# Fitting a minibinder to a DoxX family protein

An arginine stands out on the target, a DoxX family protein from Corynebacterium. Acidic side chains of the starting binder gather around its positive charge, while isoleucines lie against it. The binder is a 63-residue miniprotein with two helices, the first of which supplies most of the interface.

Target sequence: MRLNKNVLPTALITMGTLHFLRAKTFESIVPPQLPGSPRLYNFASGAWEIATGYLLTDRATRESGGASAAALFLAVWPANMYHAWIERDARWPKKLYHIIRLPLQIPLIRYAWKIAQGRA

Starting binder sequence: DEDDEEEDEEDQLVVLLMFLMQALFIILDILEEDDGEDPEEKEEEVSEILTITVATLEVVVDV

Here is the predicted structure of the unmutated complex.
Amino acid sequence: MRLNKNVLPTALITMGTLHFLRAKTFESIVPPQLPGSPRLYNFASGAWEIATGYLLTDRATRESGGASAAALFLAVWPANMYHAWIERDARWPKKLYHIIRLPLQIPLIRYAWKIAQGRA
Amino acid sequence: DEDDEEEDEEDQLVVLLMFLMQALFIILDILEEDDGEDPEEKEEEVSEILTITVATLEVVVDV
Repeated sequence: MRLNKNVLPTALITMGTLHFLRAKTFESIVPPQLPGSPRLYNFASGAWEIATGYLLTDRATRESGGASAAALFLAVWPANMYHAWIERDARWPKKLYHIIRLPLQIPLIRYAWKIAQGRA
Repeated sequence: DEDDEEEDEEDQLVVLLMFLMQALFIILDILEEDDGEDPEEKEEEVSEILTITVATLEVVVDV
């Protein structure tokens, strides 16, 4: 079994679509300190994920897609840290999810940047 | 070129793992909702997430 180059764009398009299908889930994790509404941030990030996914699917725009993905992953990482903090006393399945997810952001950003450089 | 594919495969696995973890989180959130939805409706919502997850796997996994 091998993964292909479309894993990142497919995941981003799918996750971006899920932002709209399960809006309540994603709105609840938007830090309240941010100006604006959680709905706006959720829909904007979802749209950004979908757009980035499309950029990654075309050889002509793949490098731009990689840069967009790196920026996106950097932008959402503080929100993921906030989410982990507010759920630090959550039941262990959600706690484990946060513990594993936060450090995995680093290789995820690295991969997106490799694509931006034309190396992946 | 195979060196690039092996390195990319590891990076691609990270992406898949993050996606699968996200899908699981959404499923857990559906199941933990306490809004009076009947169990059949919750089952349909979970089934939708699972269907999306399987469809994604079919696209990204080479046979």

Every structure and binding outcome here comes from computation, not experiment.

The arginine is target R22. Elsewhere, the binder meets hydrophobic target residues such as L3, V7, L104 and L108, with target K94 and K114 near opposite ends of its first helix. Changes always refer to the binder. Each variant is made from the running best, initially the starting design, and compared with it.

## 1. D11Y+M18K+D62A

Binder D11 touches target Y111 and forms a salt bridge with K114, and binder M18 lies against target R101 and L104. Binder D62 hydrogen-bonds to target R2 and N4.

The variant is level by the score and is not kept. The tyrosine trades the salt bridge for contact with target P107 and a hydrogen bond to R110, while the lysine rests on L108. Alanine retains the bond to R2, which needs only the backbone. Gains and losses may cancel.

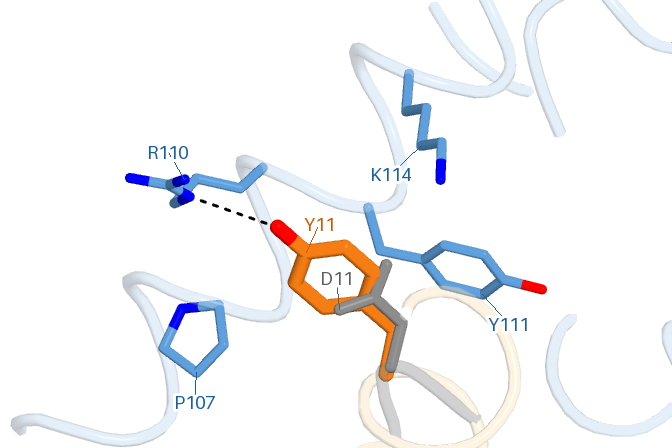
D11Y beside target P107, R110, Y111 and K114, with the old side chain gray, the new one orange and target residues blue. Throughout, dashed lines are the polar contacts of just the one model drawn; the description keeps to bonds found in a majority of the models.

## 2. E9R+Q22V

Binder E9 has no lasting partner on the target. Binder Q22 touches target F26 and hydrogen-bonds to Y97.

Predicted binding is much the same, so the starting design stays. The arginine finds no partner either, and valine only grazes target M15, F26 and Y97. The glutamine's hydrogen bond appears dispensable.

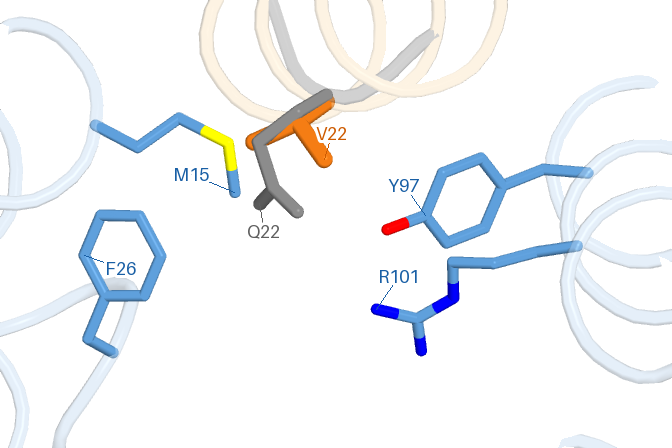
Q22V among target M15, F26, Y97 and R101.

## 3. D11Y+M21I+I49L

Binder D11 contacts target Y111 and K114, and binder M21 sits against target Y97, I100 and R101. On the second helix, I49 brushes target L18 and R22.

The score does not separate this variant from the running best, which stands. Isoleucine keeps the methionine's neighbors, leucine settles against target L18, and tyrosine covers P107, R110 and Y111. The added packing may merely repay the lost salt bridge.

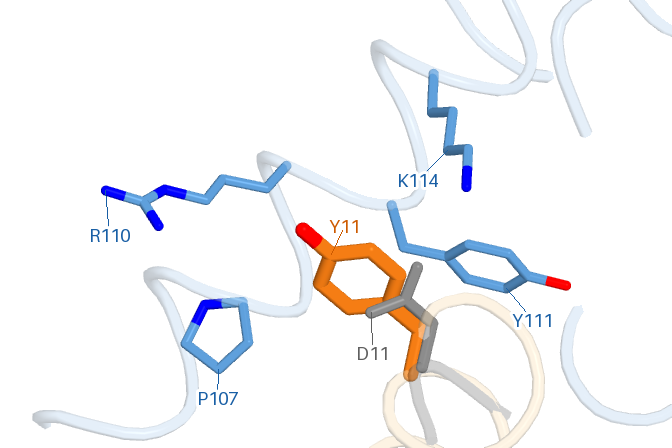
D11Y with target P107, R110, Y111 and K114.

## 4. D8E+S47R+L57A

Binder D8 pairs with target K114, whereas S47 and L57 on the binder's second helix make no steady contact.

This variant is expected to bind about equally well and is set aside. The longer glutamate pairs with target K5 instead, plausibly an even exchange of one lysine for another. The other two positions remain off the interface.

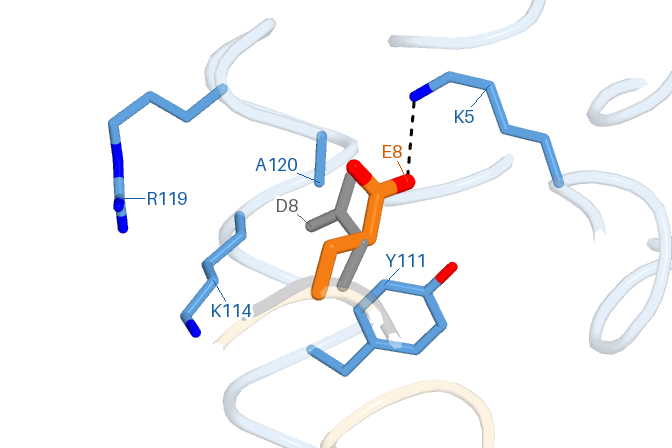
D8E near target K5, Y111 and K114.

## 5. E5R+E7P

Near the start of the first helix, binder E5 has no steady partner, while E7 forms salt bridges with target R110 and K114.

The result is a tie by the score, and neither change is carried forward. Neither new residue engages the target. The lost bridges probably contribute little, as is common for charge pairs exposed to water.

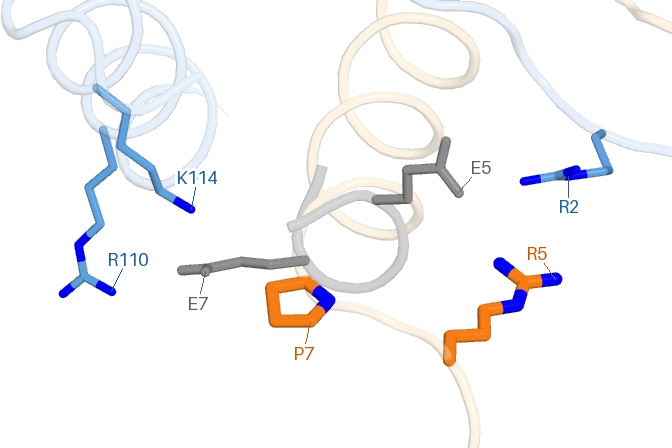
E7P and E5R with target R2, R110 and K114.

## 6. L17I+M21D+V61Y

Binder L17 touches target L104, and binder M21 meets target Y97, I100 and R101. In the binder's tail, V61 rests on target M1.

Expected binding hardly moves, leaving the running best in place. Isoleucine keeps target L104, aspartate loses R101, and tyrosine spreads over M1, R2 and L3. Either binder position 21 tolerates a charge or the broader tail contact offsets its cost.

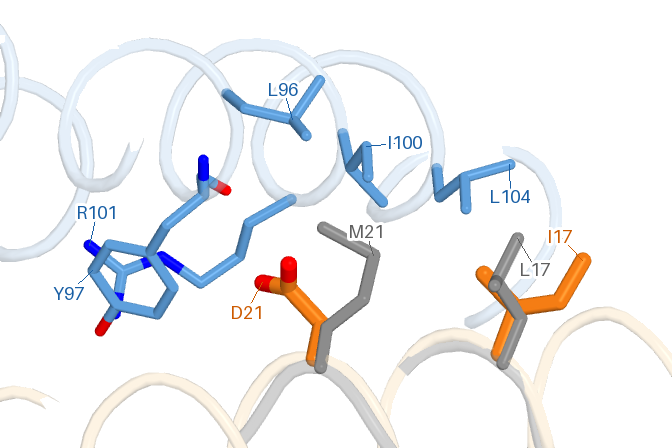
M21D and L17I facing target Y97, I100, R101 and L104.

## 7. L17K+I26R+D62L

Binder L17 lies on target L104, and binder I26 nestles among target L18, R22 and F26. Binder D62 holds target R2 and N4.

The variant is far inferior by the score and is discarded. Its placement on the target is too uncertain for contacts to be read. One plausible cause is that I26R puts a positive charge into a largely hydrophobic site beside target R22, but the other changes may share the blame.

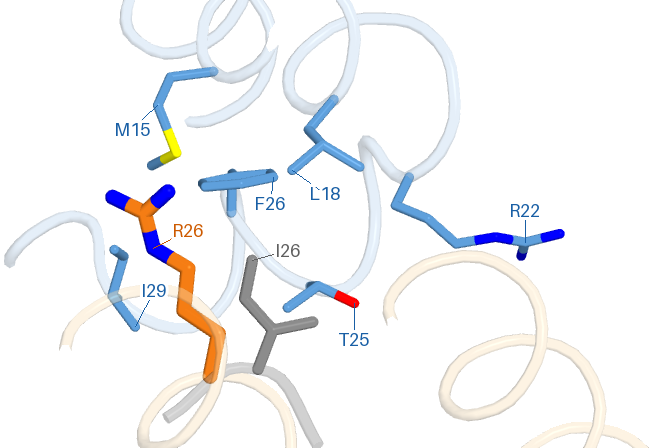
I26R with target L18, R22, T25 and F26.

## 8. M18I+I30W

Binder M18 contacts target R101 and L104. Further along the helix, I30 leans on target R22.

A weaker binder is expected, and the variant is dropped. The new isoleucine touches target L104 and L108, but tryptophan only skims T25, and binder I26 loses target L18 and R22. The bulky ring may fit poorly here, though its effect is not isolated from that of M18I.

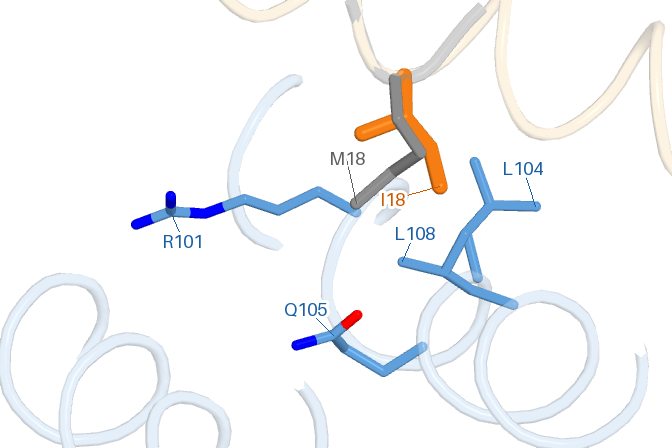
M18I beside target R101, L104, Q105 and L108.

## 9. M18E+M21I

Both binder methionines touch target R101, with M18 also reaching target L104 and M21 reaching target Y97 and I100.

By the score, little changes, and the starting design remains. Isoleucine keeps target Y97 and I100, while glutamate makes only glancing contacts. Ties with both lysine and glutamate suggest that binder position 18 is permissive, making I30W the likelier problem in variant 8.

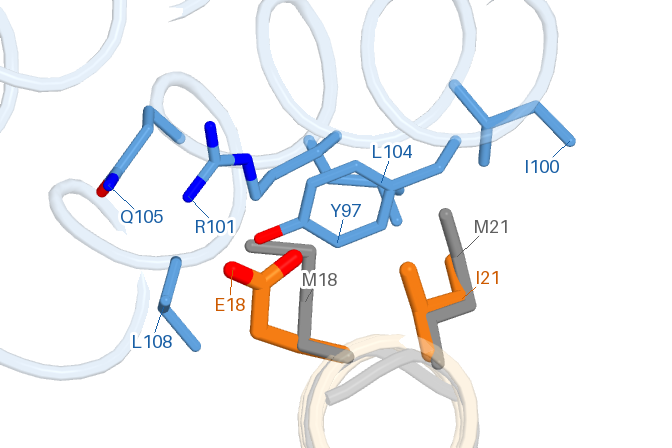
M21I and M18E opposite target Y97, I100, R101, L104 and L108.

## 10. E33K+I49M

Binder E33, in the loop after the first helix, forms a salt bridge with target R22. Binder I49 lightly touches target L18 and R22.

This pair is on a par with the running best by the score and is not adopted. Lysine gives up the bridge, and methionine meets target L18. Binder I26 loses the same contacts as in variant 8, so that loss alone does not explain the earlier setback, unless methionine compensates here.

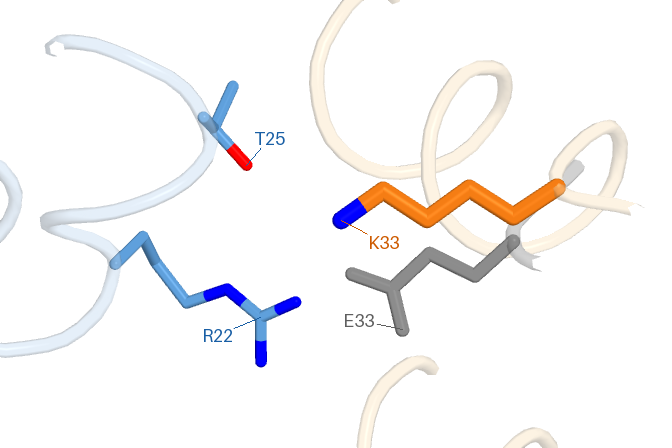
E33K near target R22 and T25.

## 11. E9Q+F25Y

Binder E9 makes no steady contact, while the ring of F25 sits among target T25, H83, K94 and Y97.

The variant is superior by the score and becomes the running best. Glutamine lies against target R2 and L3 and hydrogen-bonds to the L3 backbone. Tyrosine preserves most of the ring's packing and adds hydrogen bonds to target H83 and E87, polar partners suited to its hydroxyl. Either change, or both, could account for the gain.

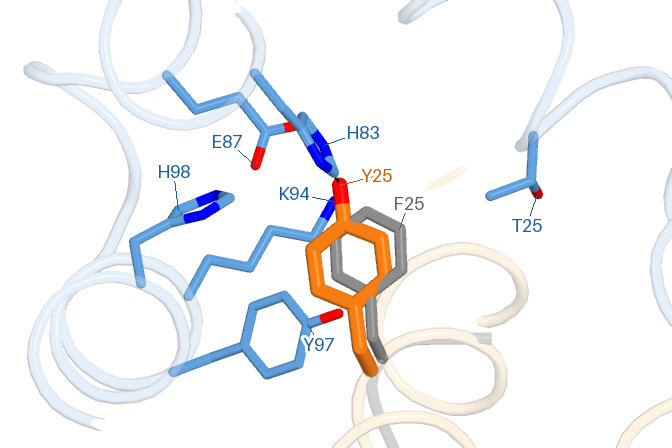
F25Y among target T25, H83, E87, K94 and Y97.

## 12. D11E+Q12E+V14F

Binder D11 contacts target Y111 and K114. Its neighbor Q12 touches target L3 and V7, and binder V14 rests on target P107.

This combination is expected to be a weaker binder and is not kept. Yet the old contacts at these positions survive, E12 adds a hydrogen bond to target Y111, and phenylalanine reaches target L104. The contacts do not explain the decline, though partly burying a charge at position 12 could be costly.

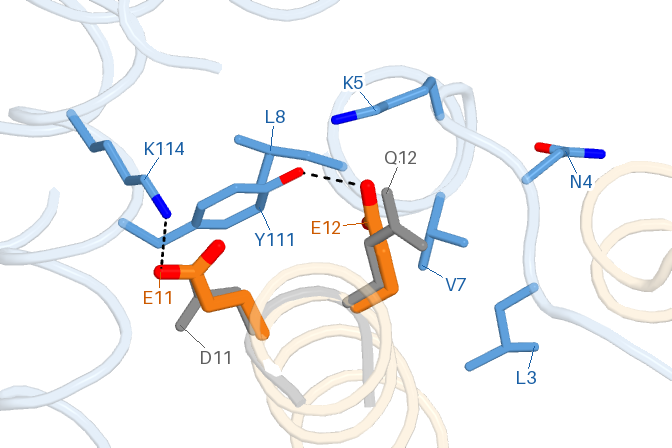
Q12E and D11E with target L3, V7, Y111 and K114.

## 13. Q9E+Q22E+L24G

Binder Q9 engages target R2 and L3. Binder Q22 now touches target M15 and hydrogen-bonds to Y97, while binder L24 has no steady target contact.

The variant proves inferior by the score, so variant 11 stands. Binder E22 gains a salt bridge with target R101, but E9 loses the bond to the target backbone. That loss may matter, and glycine may also destabilize the middle of the helix.

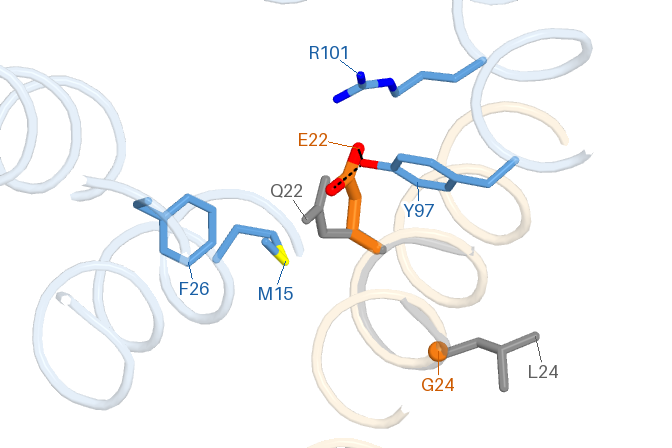
Q22E and L24G with target M15, F26, Y97 and R101.

## 14. Q12L+E32V+E48D

Binder Q12 touches target L3 and V7, binder E32 pairs with target K94, and binder E48 just reaches target L21.

The prediction is for a weaker binder, and the changes are dropped. Leucine extends its contacts to target N4, K5 and Y111, but valine and aspartate lose touch with the target. Losing the K94 salt bridge, along with some contacts elsewhere on the helix, may outweigh the extra packing.

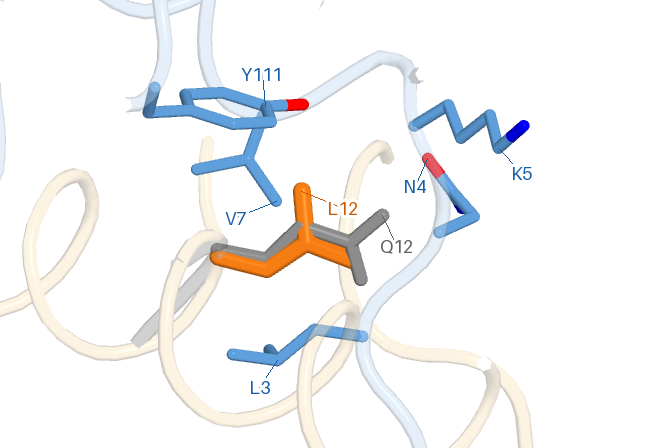
Q12L among target L3, N4, K5, V7 and Y111.

## 15. D11E+Q12Y+D38S

Binder D11 meets target Y111 and K114, and binder Q12 meets target L3 and V7. D38, in the binder's connecting loop, has no steady partner.

A stronger binder is expected, and all three changes enter the running best. Glutamate keeps the aspartate's partners, and serine stays clear of the target. Tyrosine spans target L3, N4, K5, V7 and Y111, making it the likeliest contributor. Leucine reaches the same residues in variant 14, so either the flat ring fits better or leucine's companion changes mask a benefit.

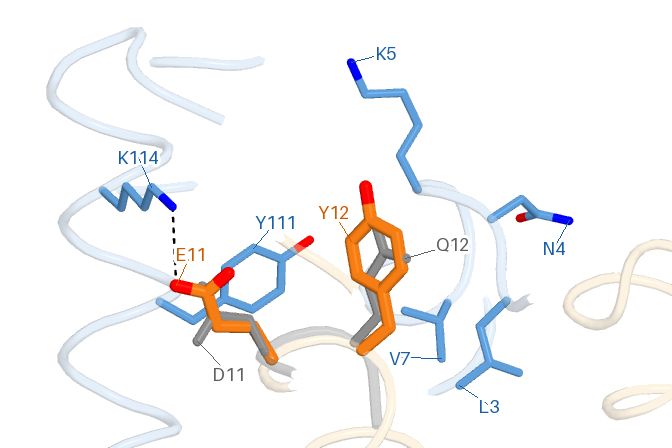
Q12Y and D11E beside target L3, N4, K5, V7, Y111 and K114.

## 16. E11D+L13A+E33A

Binder E11 contacts target Y111 and K114, binder L13 lies on target L3, and binder E33 pairs with target R22.

The score is essentially unchanged, and variant 15 remains the running best. Aspartate keeps the same partners, while the alanines give up most of the L3 contact and the salt bridge. Either acid seems to serve at position 11, and L13 and E33 appear to add little.

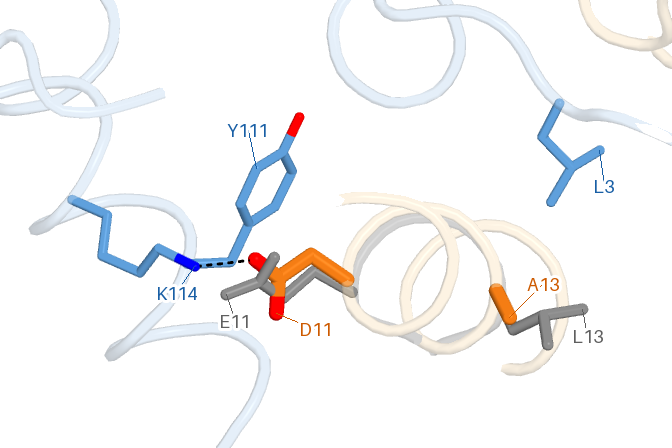
E11D and L13A with target L3, Y111 and K114.

## 17. D8E+L28R+E33A

Binder D8 and E33 form salt bridges with target K114 and R22, respectively. Binder L28 rests on target P93 and K94.

Superior by the score, this variant takes over as the running best. Arginine forms a salt bridge with target E87 and still lies against K94, despite their like charges. Binder E8 and A33 have no steady partners, and Y25 loses its hydrogen bonds to target H83 and E87. Since D8E and E33A each appear in earlier ties, L28R is the probable source of the gain, although no variant isolates it.

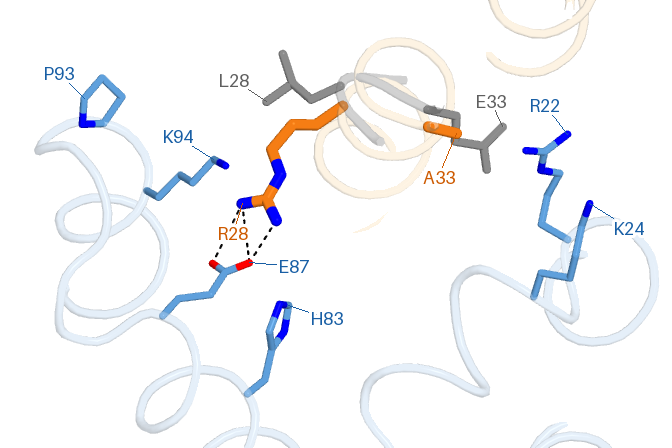
L28R and E33A with target R22, H83, E87, P93 and K94.

## The resulting design

Variant 17 is the overall best and is expected to be a far stronger binder than the starting design. It carries D8E+E9Q+D11E+Q12Y+F25Y+L28R+E33A+D38S, and its interface is predicted with confidence.

Final binder sequence: DEDDEEEEQEEYLVVLLMFLMQALYIIRDILEADDGESPEEKEEEVSEILTITVATLEVVVDV

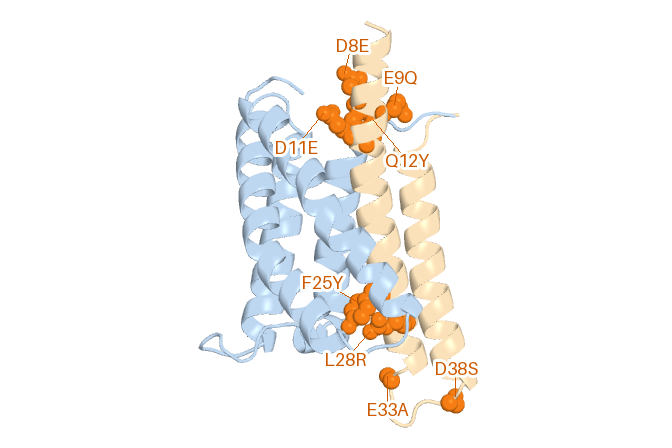
The final complex, with the target pale blue, the binder pale orange and side chains that differ from the start as orange spheres.

## What this target wants from a binder

The predictions favor a helix with a hydrophobic center and polar partners toward its ends. Binder V15 and F19 cover target V7, L8, M15 and L108, and binder I26 and I30 lie beside target R22. Binder V59, V60 and D62 hold the target's N-terminal stretch through backbone hydrogen bonds. V15, F19, V59 and V60 are never varied, so their importance is inferred from structure alone.

The favored combinations place glutamine at binder position 9 against the target L3 backbone, tyrosine at 12 between target L3 and Y111, tyrosine at 25 by target H83 and Y97, and arginine at 28 near target E87. They retain acids at 11 and 32, opposite target K114 and K94. Binder positions 18, 21 and 33 appear more forgiving.

The predictions disfavor combinations that put positive charges at 17 and 26, a bulky ring at 30, an acid at 12 or glycine within the first helix, or that remove the acid at 32. Each warning rests on changes made together. Extra contacts alone do not ensure stronger predicted binding, so each must be weighed against the charge it buries and the interactions it displaces.